The starting design was a nanobody of 122 residues directed at a stress-response A/B barrel domain-containing protein from Chara braunii.

Target sequence: MLRHVALLEMKDGTPDSAVAGILTELESLKRTLPAEVKLVNYTFGQDAGLVPSGNAHVAVVADFEDEDGYRAYQSNAEHQAIIKNFIIPHLRKLTTSQFIIKA

Starting nanobody: QVQLVETGGGLVQAGGSLRLSCAASGNDYYIVDAGWYRQAPGKQRELVAAITGVGNKVYADSVQGRFTISRDNAKNAVYLQMNSLTPEDTAVYFCNAELMSFDNSGDAKDYWGQGTQVTVSS

A model of the two together, with the target as the first chain:
Amino acid sequence: MLRHVALLEMKDGTPDSAVAGILTELESLKRTLPAEVKLVNYTFGQDAGLVPSGNAHVAVVADFEDEDGYRAYQSNAEHQAIIKNFIIPHLRKLTTSQFIIKA
Amino acid sequence: QVQLVETGGGLVQAGGSLRLSCAASGNDYYIVDAGWYRQAPGKQRELVAAITGVGNKVYADSVQGRFTISRDNAKNAVYLQMNSLTPEDTAVYFCNAELMSFDNSGDAKDYWGQGTQVTVSS
């Protein structure tokens, strides 16, 4: 199983409604991603505010059966539209990692 | 490596129009904030127009009402429509943009194009 983690740091002055919009679009994507993505788990959220500063504003965790599923996710048109229209306009920094989870 | 590529420059008579285009090379880079700058010989580079990721626009006073900046996120491109050109608009025009990769970790980074010559004859 392949786990993909993405941490989004938004530009200063990004309104709360922009973050909420991202989460709403990801909830829609969760329901509509096709079987070729081989999605096992898909969770995301806004930072909980437990530390004073330095955390990313949004975290996304996606599990795929294999690398082919991950690549299908990366190329998925609805996912790309969310990136272009909802995320990129507000994004200051992206941090990602992908790692194998063995059974 | 990602690069910004300008097109659409050239020679035009006064009163004419040109449309400049700026695109990022490569599939994995997205334009966030962008702008057009120009530099005439012997002068400093000056801002002409800028557009933010959310579409807010600003213009230099000298081009207000004649030039229009726009963007097409689907084509990952920024444009400058230049109308009612005068010889004073003669310069090399440079695209400047913040680019973000969504396939790689990192900050948005600032890039410059190589420039495109605009020459307005009287």
């Amino acid at each position: 199983m392949l786990r993909h983690v993405a941490l989004l740091e938004m530009k200063d002055g990004t309104p709360d409604s922009a973050v909420a919009g991202i989460l709403t679009e990801l909830e829609s994507l969760k329901r509509t991603l096709p079987a070729e993505v081989k999605l096992v788990n898909y969770t995301f959220g806004q930072d909980a505010g437990l530390v004073p500063s330095g955390n990313a504003h949004v975290a996304v965790v996606a599990d795929f059966e294999d690398e082919d599923g991950y690549r299908a996710y990366q190329s998925n048109a609805e996912h790309q539209a969310i990136i272009k229209n909802f995320i990129i306009p507000h994004l200051r920094k992206l941090t990602t990692s992908q790692f194998i989870i063995k059974a | 490596q990602v690069q910004l590529v300008e097109t659409g420059g050239g020679l035009v008579q006064a009163g004419g129009s040109l449309r400049l285009s700026c695109a990022a090379s490569g599939n994995d880079y997205y334009i966030v904030d962008a702008g057009w700058y120009r530099q005439a010989p012997g002068k400093q580079r000056e801002l002409v127009a800028a557009i933010t990721g959310v579409g807010n626009k600003v213009y230099a006073d000298s081009v207000q009402g004649r030039f229009t900046i726009s963007r097409d996120n689907a084509k990952n491109a920024v444009y400058l429509q230049m109308n009612s050109l005068t010889p004073e608009d003669t310069a090399v025009y440079f695209c400047n943009a913040e680019l973000m990769s969504f396939d790689n970790s990192g900050d948005a980074k600032d890039y410059w194009g190589q420039g495109t010559q605009v020459t307005v004859s009287s």

Numbering runs sequentially along each chain, without an antibody scheme. All structures were modeled, so every effect on binding is a prediction rather than a measurement.

The nanobody's CDR3 lay along a target strand, with G106 and A108 making backbone hydrogen bonds to target L94 and R92. Binder S105 hydrogen-bonded to target T96, and D107 rested against target K93. Binder M100 and F102 covered a hydrophobic patch around target I83, I87, I88, L91 and L94. From CDR1, Y30 leaned on the helix bearing target Q80 and K84, while binder D33 and E98 both formed salt bridges with target K11. This design was the first reference, the standard a candidate had to beat.

## Candidate 1: positions 101 and 102

The CDR3 mutations were S to L at position 101 and F to L at position 102. S101 had only grazed target L94, whereas F102 sat in the hydrophobic patch. Per the model, the pair probably impaired recognition of the target, and it was dropped. No reliable pose emerged. Losing the aromatic ring may have mattered, but the two effects could not be separated.

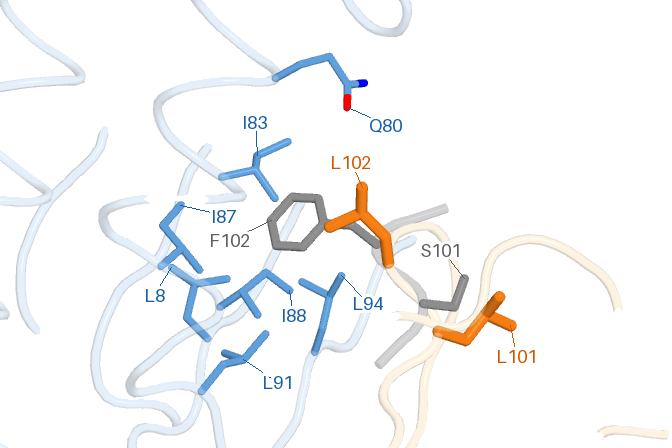
S to L at 101 and F to L at 102 near target I83, I87, I88 and L91, with old side chains gray, new ones orange and target residues blue. Each close-up shows one of several predicted models, with close polar atoms joined by dashes; the description keeps to bonds found in a majority of the models.

## Candidate 2: positions 101 and 103

This candidate combined S to N at position 101 with D to W at position 103. The old residues had just brushed target L94 and Q74, respectively. Predicted affinity rose sharply, and the candidate became the reference.

N101 remained peripheral, but W103 settled against target Y73, Q74, H79 and I83. Binder V32 also reached target I88, while S105 lost some contact with the strand. Burying a large ring against the helices is a plausible explanation, although neither mutation was tested alone.

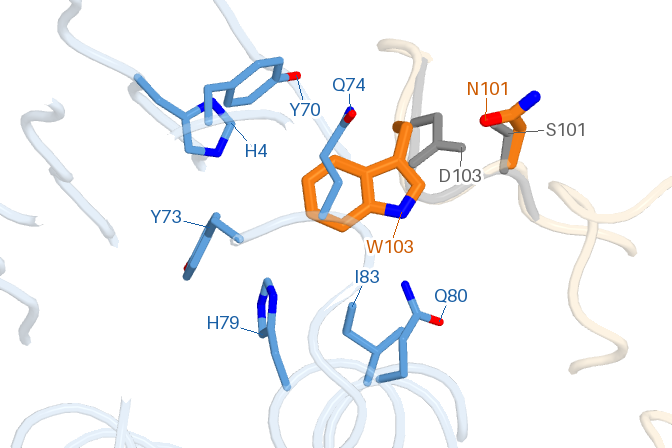
D to W at 103 and S to N at 101, with target Y73, Q74, H79 and I83.

## Candidate 3: position 32

In CDR1, V to L at position 32 enlarged a side chain resting on target I88. The variant was predicted to lose affinity and was discarded. Leucine still touched I88, but binder M100 and F102 lost contact with target I88 and L8, respectively. The extra bulk may have displaced neighboring packing.

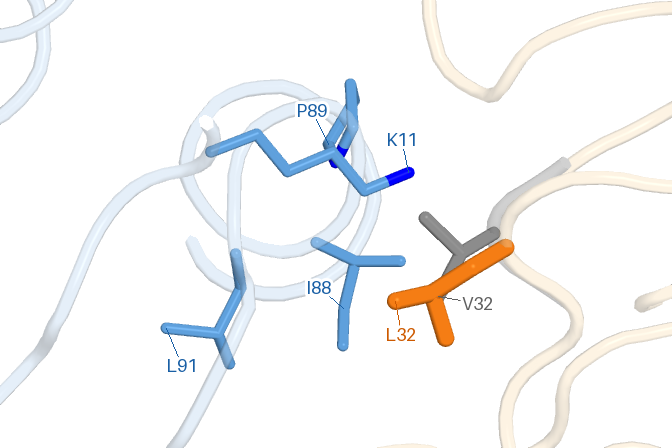
V to L at 32, with target K11, I88, P89 and L91.

## Candidate 4: positions 33 and 54

D to I at position 33 accompanied V to L at position 54 in CDR2. D33 had paired with target K11, and V54 lay at the fringe of target P89 and H90. According to the model, recognition probably suffered severely, so the reference stayed. The complex could not be placed with confidence. Isoleucine cannot form a salt bridge, a likely cost, though L54 may also have contributed.

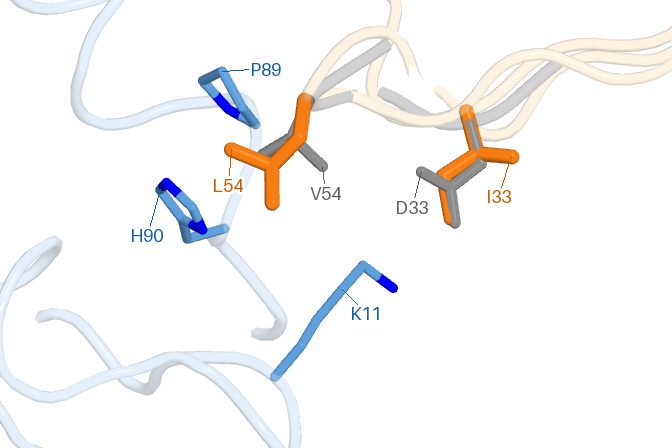
D to I at 33 and V to L at 54, with target K11, P89 and H90.

## Candidate 5: position 103

W to Y at position 103 exchanged the ring lying against target Y73, Q74, H79 and I83. Computed affinity fell below that of the reference, and tryptophan stayed.

Tyrosine hydrogen-bonded to target Q80 and the Q74 backbone but packed only against Q74. Binder Y30 lost its own bond to Q80, and V32 left target I88. The new polar contacts apparently could not replace the broader packing.

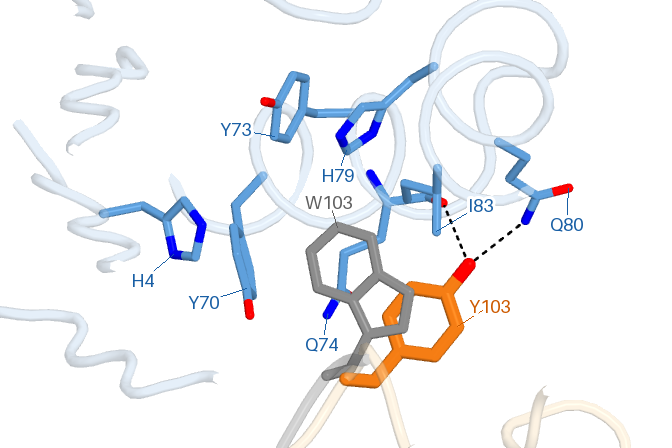
W to Y at 103, with target Y73, Q74, H79, Q80 and I83.

## Candidate 6: position 32

V to S at position 32 put a small polar residue where valine had touched target I88. The variant was expected to gain a great deal of affinity and became the reference.

Serine hydrogen-bonded to target K11 and the I88 backbone. Binder framework residue N73 gained a bond to target N85, and W103 reached target Y70. Taken with the leucine result, this suggested a tight spot with polar partners that a hydroxyl could satisfy.

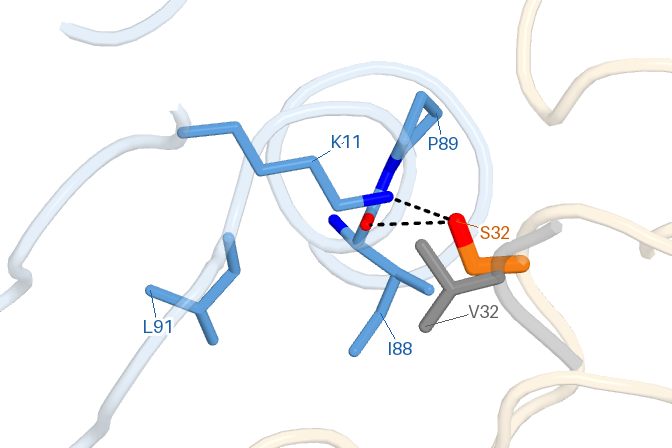
V to S at 32, with target K11, I88, P89 and L91.

## Candidate 7: positions 102 and 106

F to R at position 102 came with G to S at position 106. F102 had contacted target L8, I83, I87 and L91, and G106 had bonded to the target L94 backbone. The model indicated that recognition was probably badly impaired, and neither mutation was kept. There was no dependable pose. A charge in the hydrophobic patch would be costly, but the serine could share responsibility.

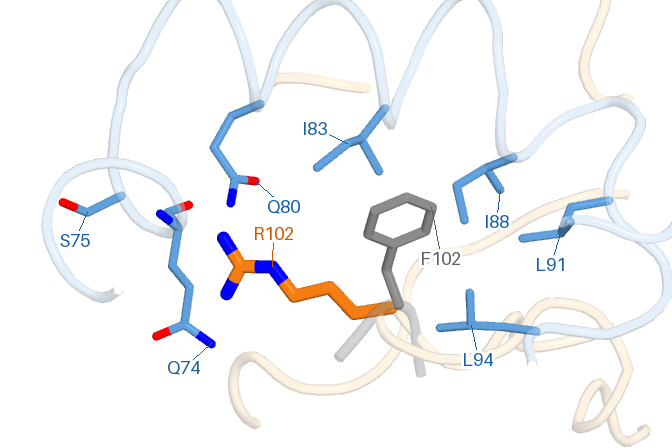
F to R at 102, overlaid on the earlier design's pose, with target I83, I88, L91 and L94.

## Candidate 8: positions 105 and 106

S to L at position 105 and G to D at position 106 replaced residues bonded to the backbones of target T96 and L94, respectively. Predicted affinity dropped steeply, leaving the reference unchanged. The model found no convincing arrangement. Larger side chains may have disturbed the close approach of CDR3 to the strand.

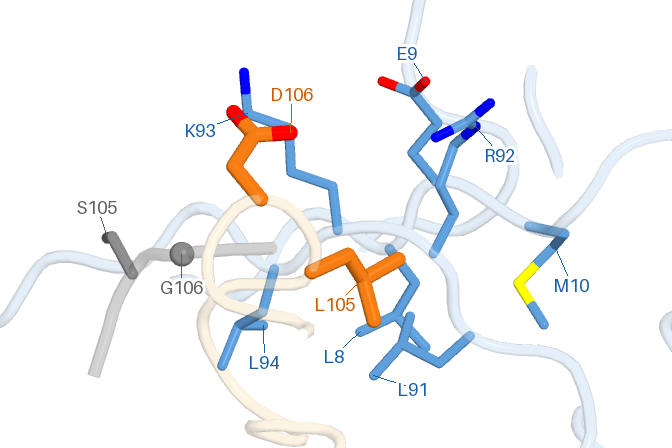
S to L at 105 and G to D at 106, overlaid on the earlier design's pose, with target L8, K93 and L94.

## Candidate 9: position 100

M to Y at position 100 replaced a flexible side chain nestled among target I88, L91, K93 and L94. This variant was predicted to lose much of its affinity and was set aside.

Tyrosine packed against target I88, L91 and R92 and hydrogen-bonded to the backbones of the last two. Despite a few gains elsewhere, binder S32 lost its bond to target I88, F102 left target L8, and W103 left target Y70. The rigid ring may have shifted the surrounding interface.

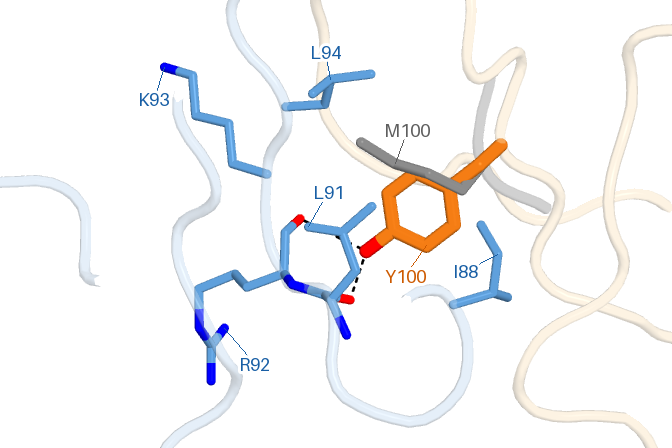
M to Y at 100, with target I88, L91, R92, K93 and L94.

## Candidate 10: position 103

W to Y at position 103 was tried again, now alongside S32, with tryptophan touching target H4, Y70, Y73, Q74, H79 and I83. Per the model, it probably weakened recognition, and W103 was retained. Tyrosine packed only against target Q74 and bonded to Q80, while binder A74 lost a backbone bond to target K84. The smaller ring again seemed unable to span the site.

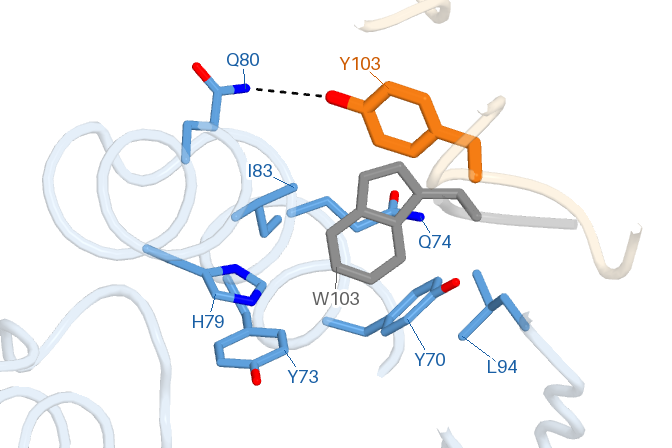
W to Y at 103, with target Y70, Y73, Q74, H79 and Q80.

## Candidate 11: position 102

F to T at position 102 removed the ring contacting target L8, I83, I87 and L91. Modeled affinity decreased, and the reference stood.

Threonine reached only target I83 and K84. Binder W103 and S105 gained hydrogen bonds, but Y30 and S32 each lost one. This single mutation supported the idea that the patch needed a large hydrophobic side chain.

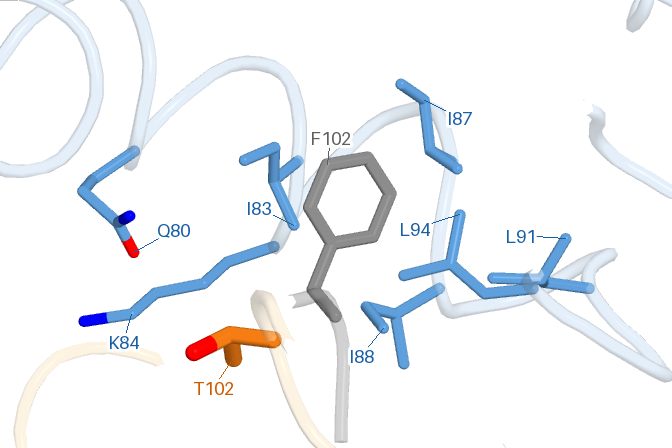
F to T at 102, with target I83, K84, I87 and L91.

## Candidate 12: position 53

G to I at position 53 added a branched side chain where CDR2 skimmed target P89. A large loss of affinity was predicted, so glycine remained. No trustworthy pose was obtained, and the sparse original contact explained little. Crowding or a strained loop backbone were both possible.

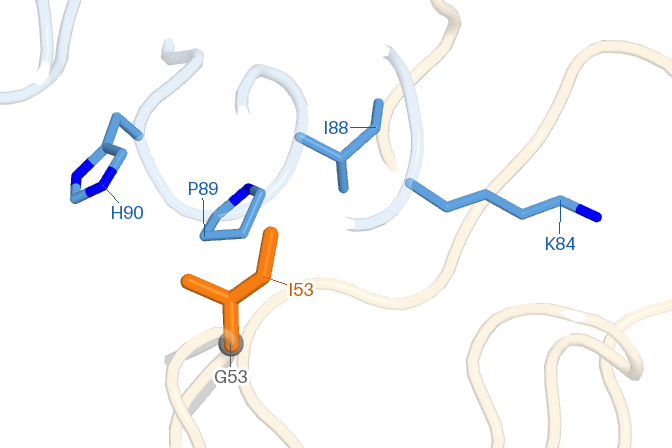
G to I at 53, overlaid on the earlier design's pose, with target I88, P89 and H90.

## Candidate 13: position 30

Y to I at position 30 replaced a residue that hydrogen-bonded to target Q80 and lay across Q80, I83, K84 and I88. In the model, this probably hindered recognition, and it was not adopted. Isoleucine kept only the K84 and I88 contacts, and binder A74 lost its bond to target K84. The shorter side chain seemed to cover too little of the helix.

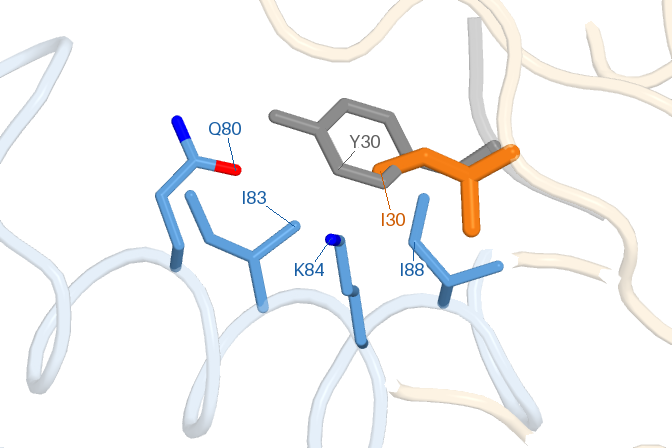
Y to I at 30, with target Q80, I83, K84 and I88.

## Candidate 14: position 30

Y to R at position 30 put a long, charged side chain on the same helical surface. Affinity was computed to decrease, so tyrosine stayed.

Arginine preserved the bond to target Q80 and touched K84 and I88, but it missed I83 and brought positive charge close to K84. Binder W103 also left target Y70. Repulsion and reduced packing probably both counted.

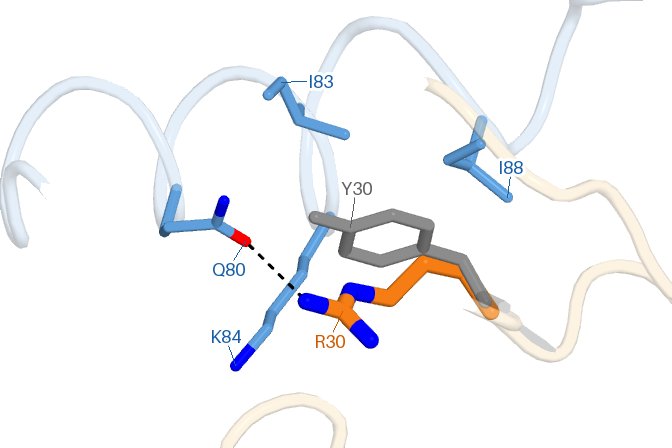
Y to R at 30, with target Q80, I83, K84 and I88.

## Candidate 15: positions 30 and 106

Y to V at position 30 was paired with G to S at position 106, altering both the helix contact and the residue bonded to target L94. The variant was expected to lose affinity heavily and was discarded.

S106 kept the backbone bond, but V30 touched only target I88. Bonds from binder S32 to target K11 and from binder A74 to target K84 disappeared. Reduced helix coverage fitted the other results at position 30, although a cost from S106 could not be excluded.

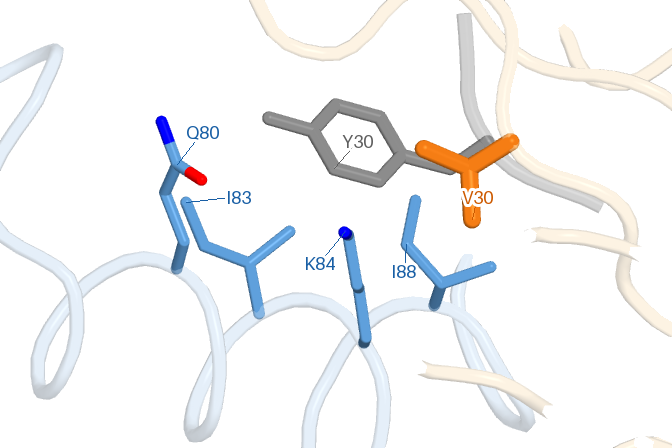
Y to V at 30, with target Q80, I83, K84 and I88.

## Candidate 16: position 104

N to R at position 104 changed a CDR3 residue in marginal contact with target L94 and T96. Per the model, it probably enhanced recognition, and the candidate became the reference. Arginine remained just as peripheral, and the only gain was binder S32 packing against target I88. The contacts did not clearly explain the improvement.

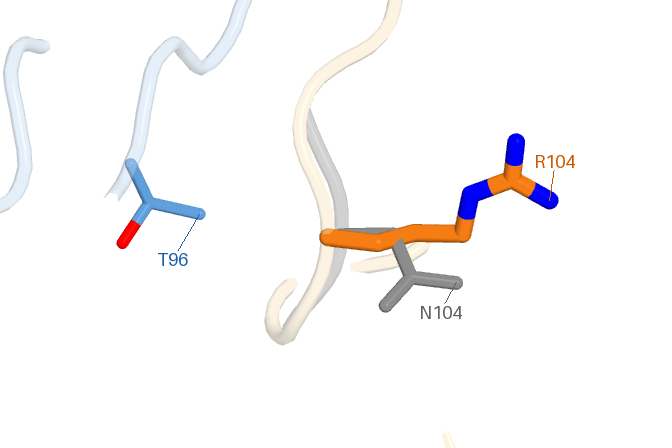
N to R at 104, with target T96.

## What the predictions favored

Candidate 16 was the best overall, with a confidently modeled interface and much stronger predicted binding than the start. It carried V to S at position 32, S to N at 101, D to W at 103 and N to R at 104.

Final nanobody: QVQLVETGGGLVQAGGSLRLSCAASGNDYYISDAGWYRQAPGKQRELVAAITGVGNKVYADSVQGRFTISRDNAKNAVYLQMNSLTPEDTAVYFCNAELMNFWRSGDAKDYWGQGTQVTVSS

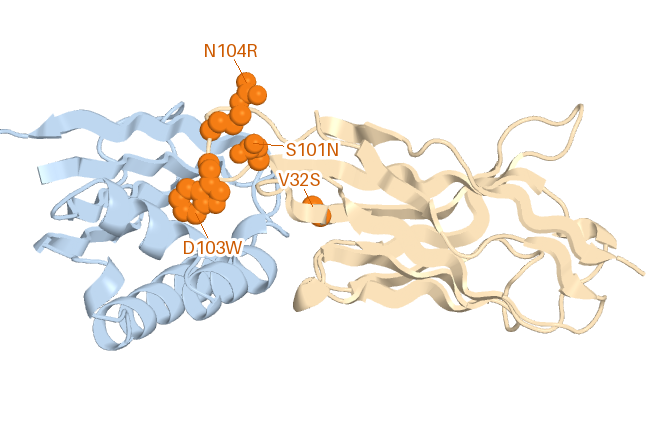
The final complex, with the target pale blue, the binder pale orange and side chains differing from the start as orange spheres.

The predictions favored broad packing from the binder: flexible M100 and aromatic F102 on the hydrophobic patch, W103 against target Y70, Y73 and H79, and Y30 along the helix from target Q80 to I88. Near target K11, they favored a small hydroxyl-bearing residue at position 32. The salt bridges from binder D33 and E98 persisted, as did the strand contacts from S105, G106 and A108, though none was tested alone. Arginine was preferred to asparagine at 104 for unclear reasons.

The predictions argued against shrinking the aromatic residues at 30, 102 and 103, adding bulk at 32 or 53, placing tyrosine at 100, and bringing positive charge near target K84. Every candidate that replaced G106 also fared poorly, always alongside another mutation. New hydrogen bonds appeared worthwhile only when the surrounding packing survived.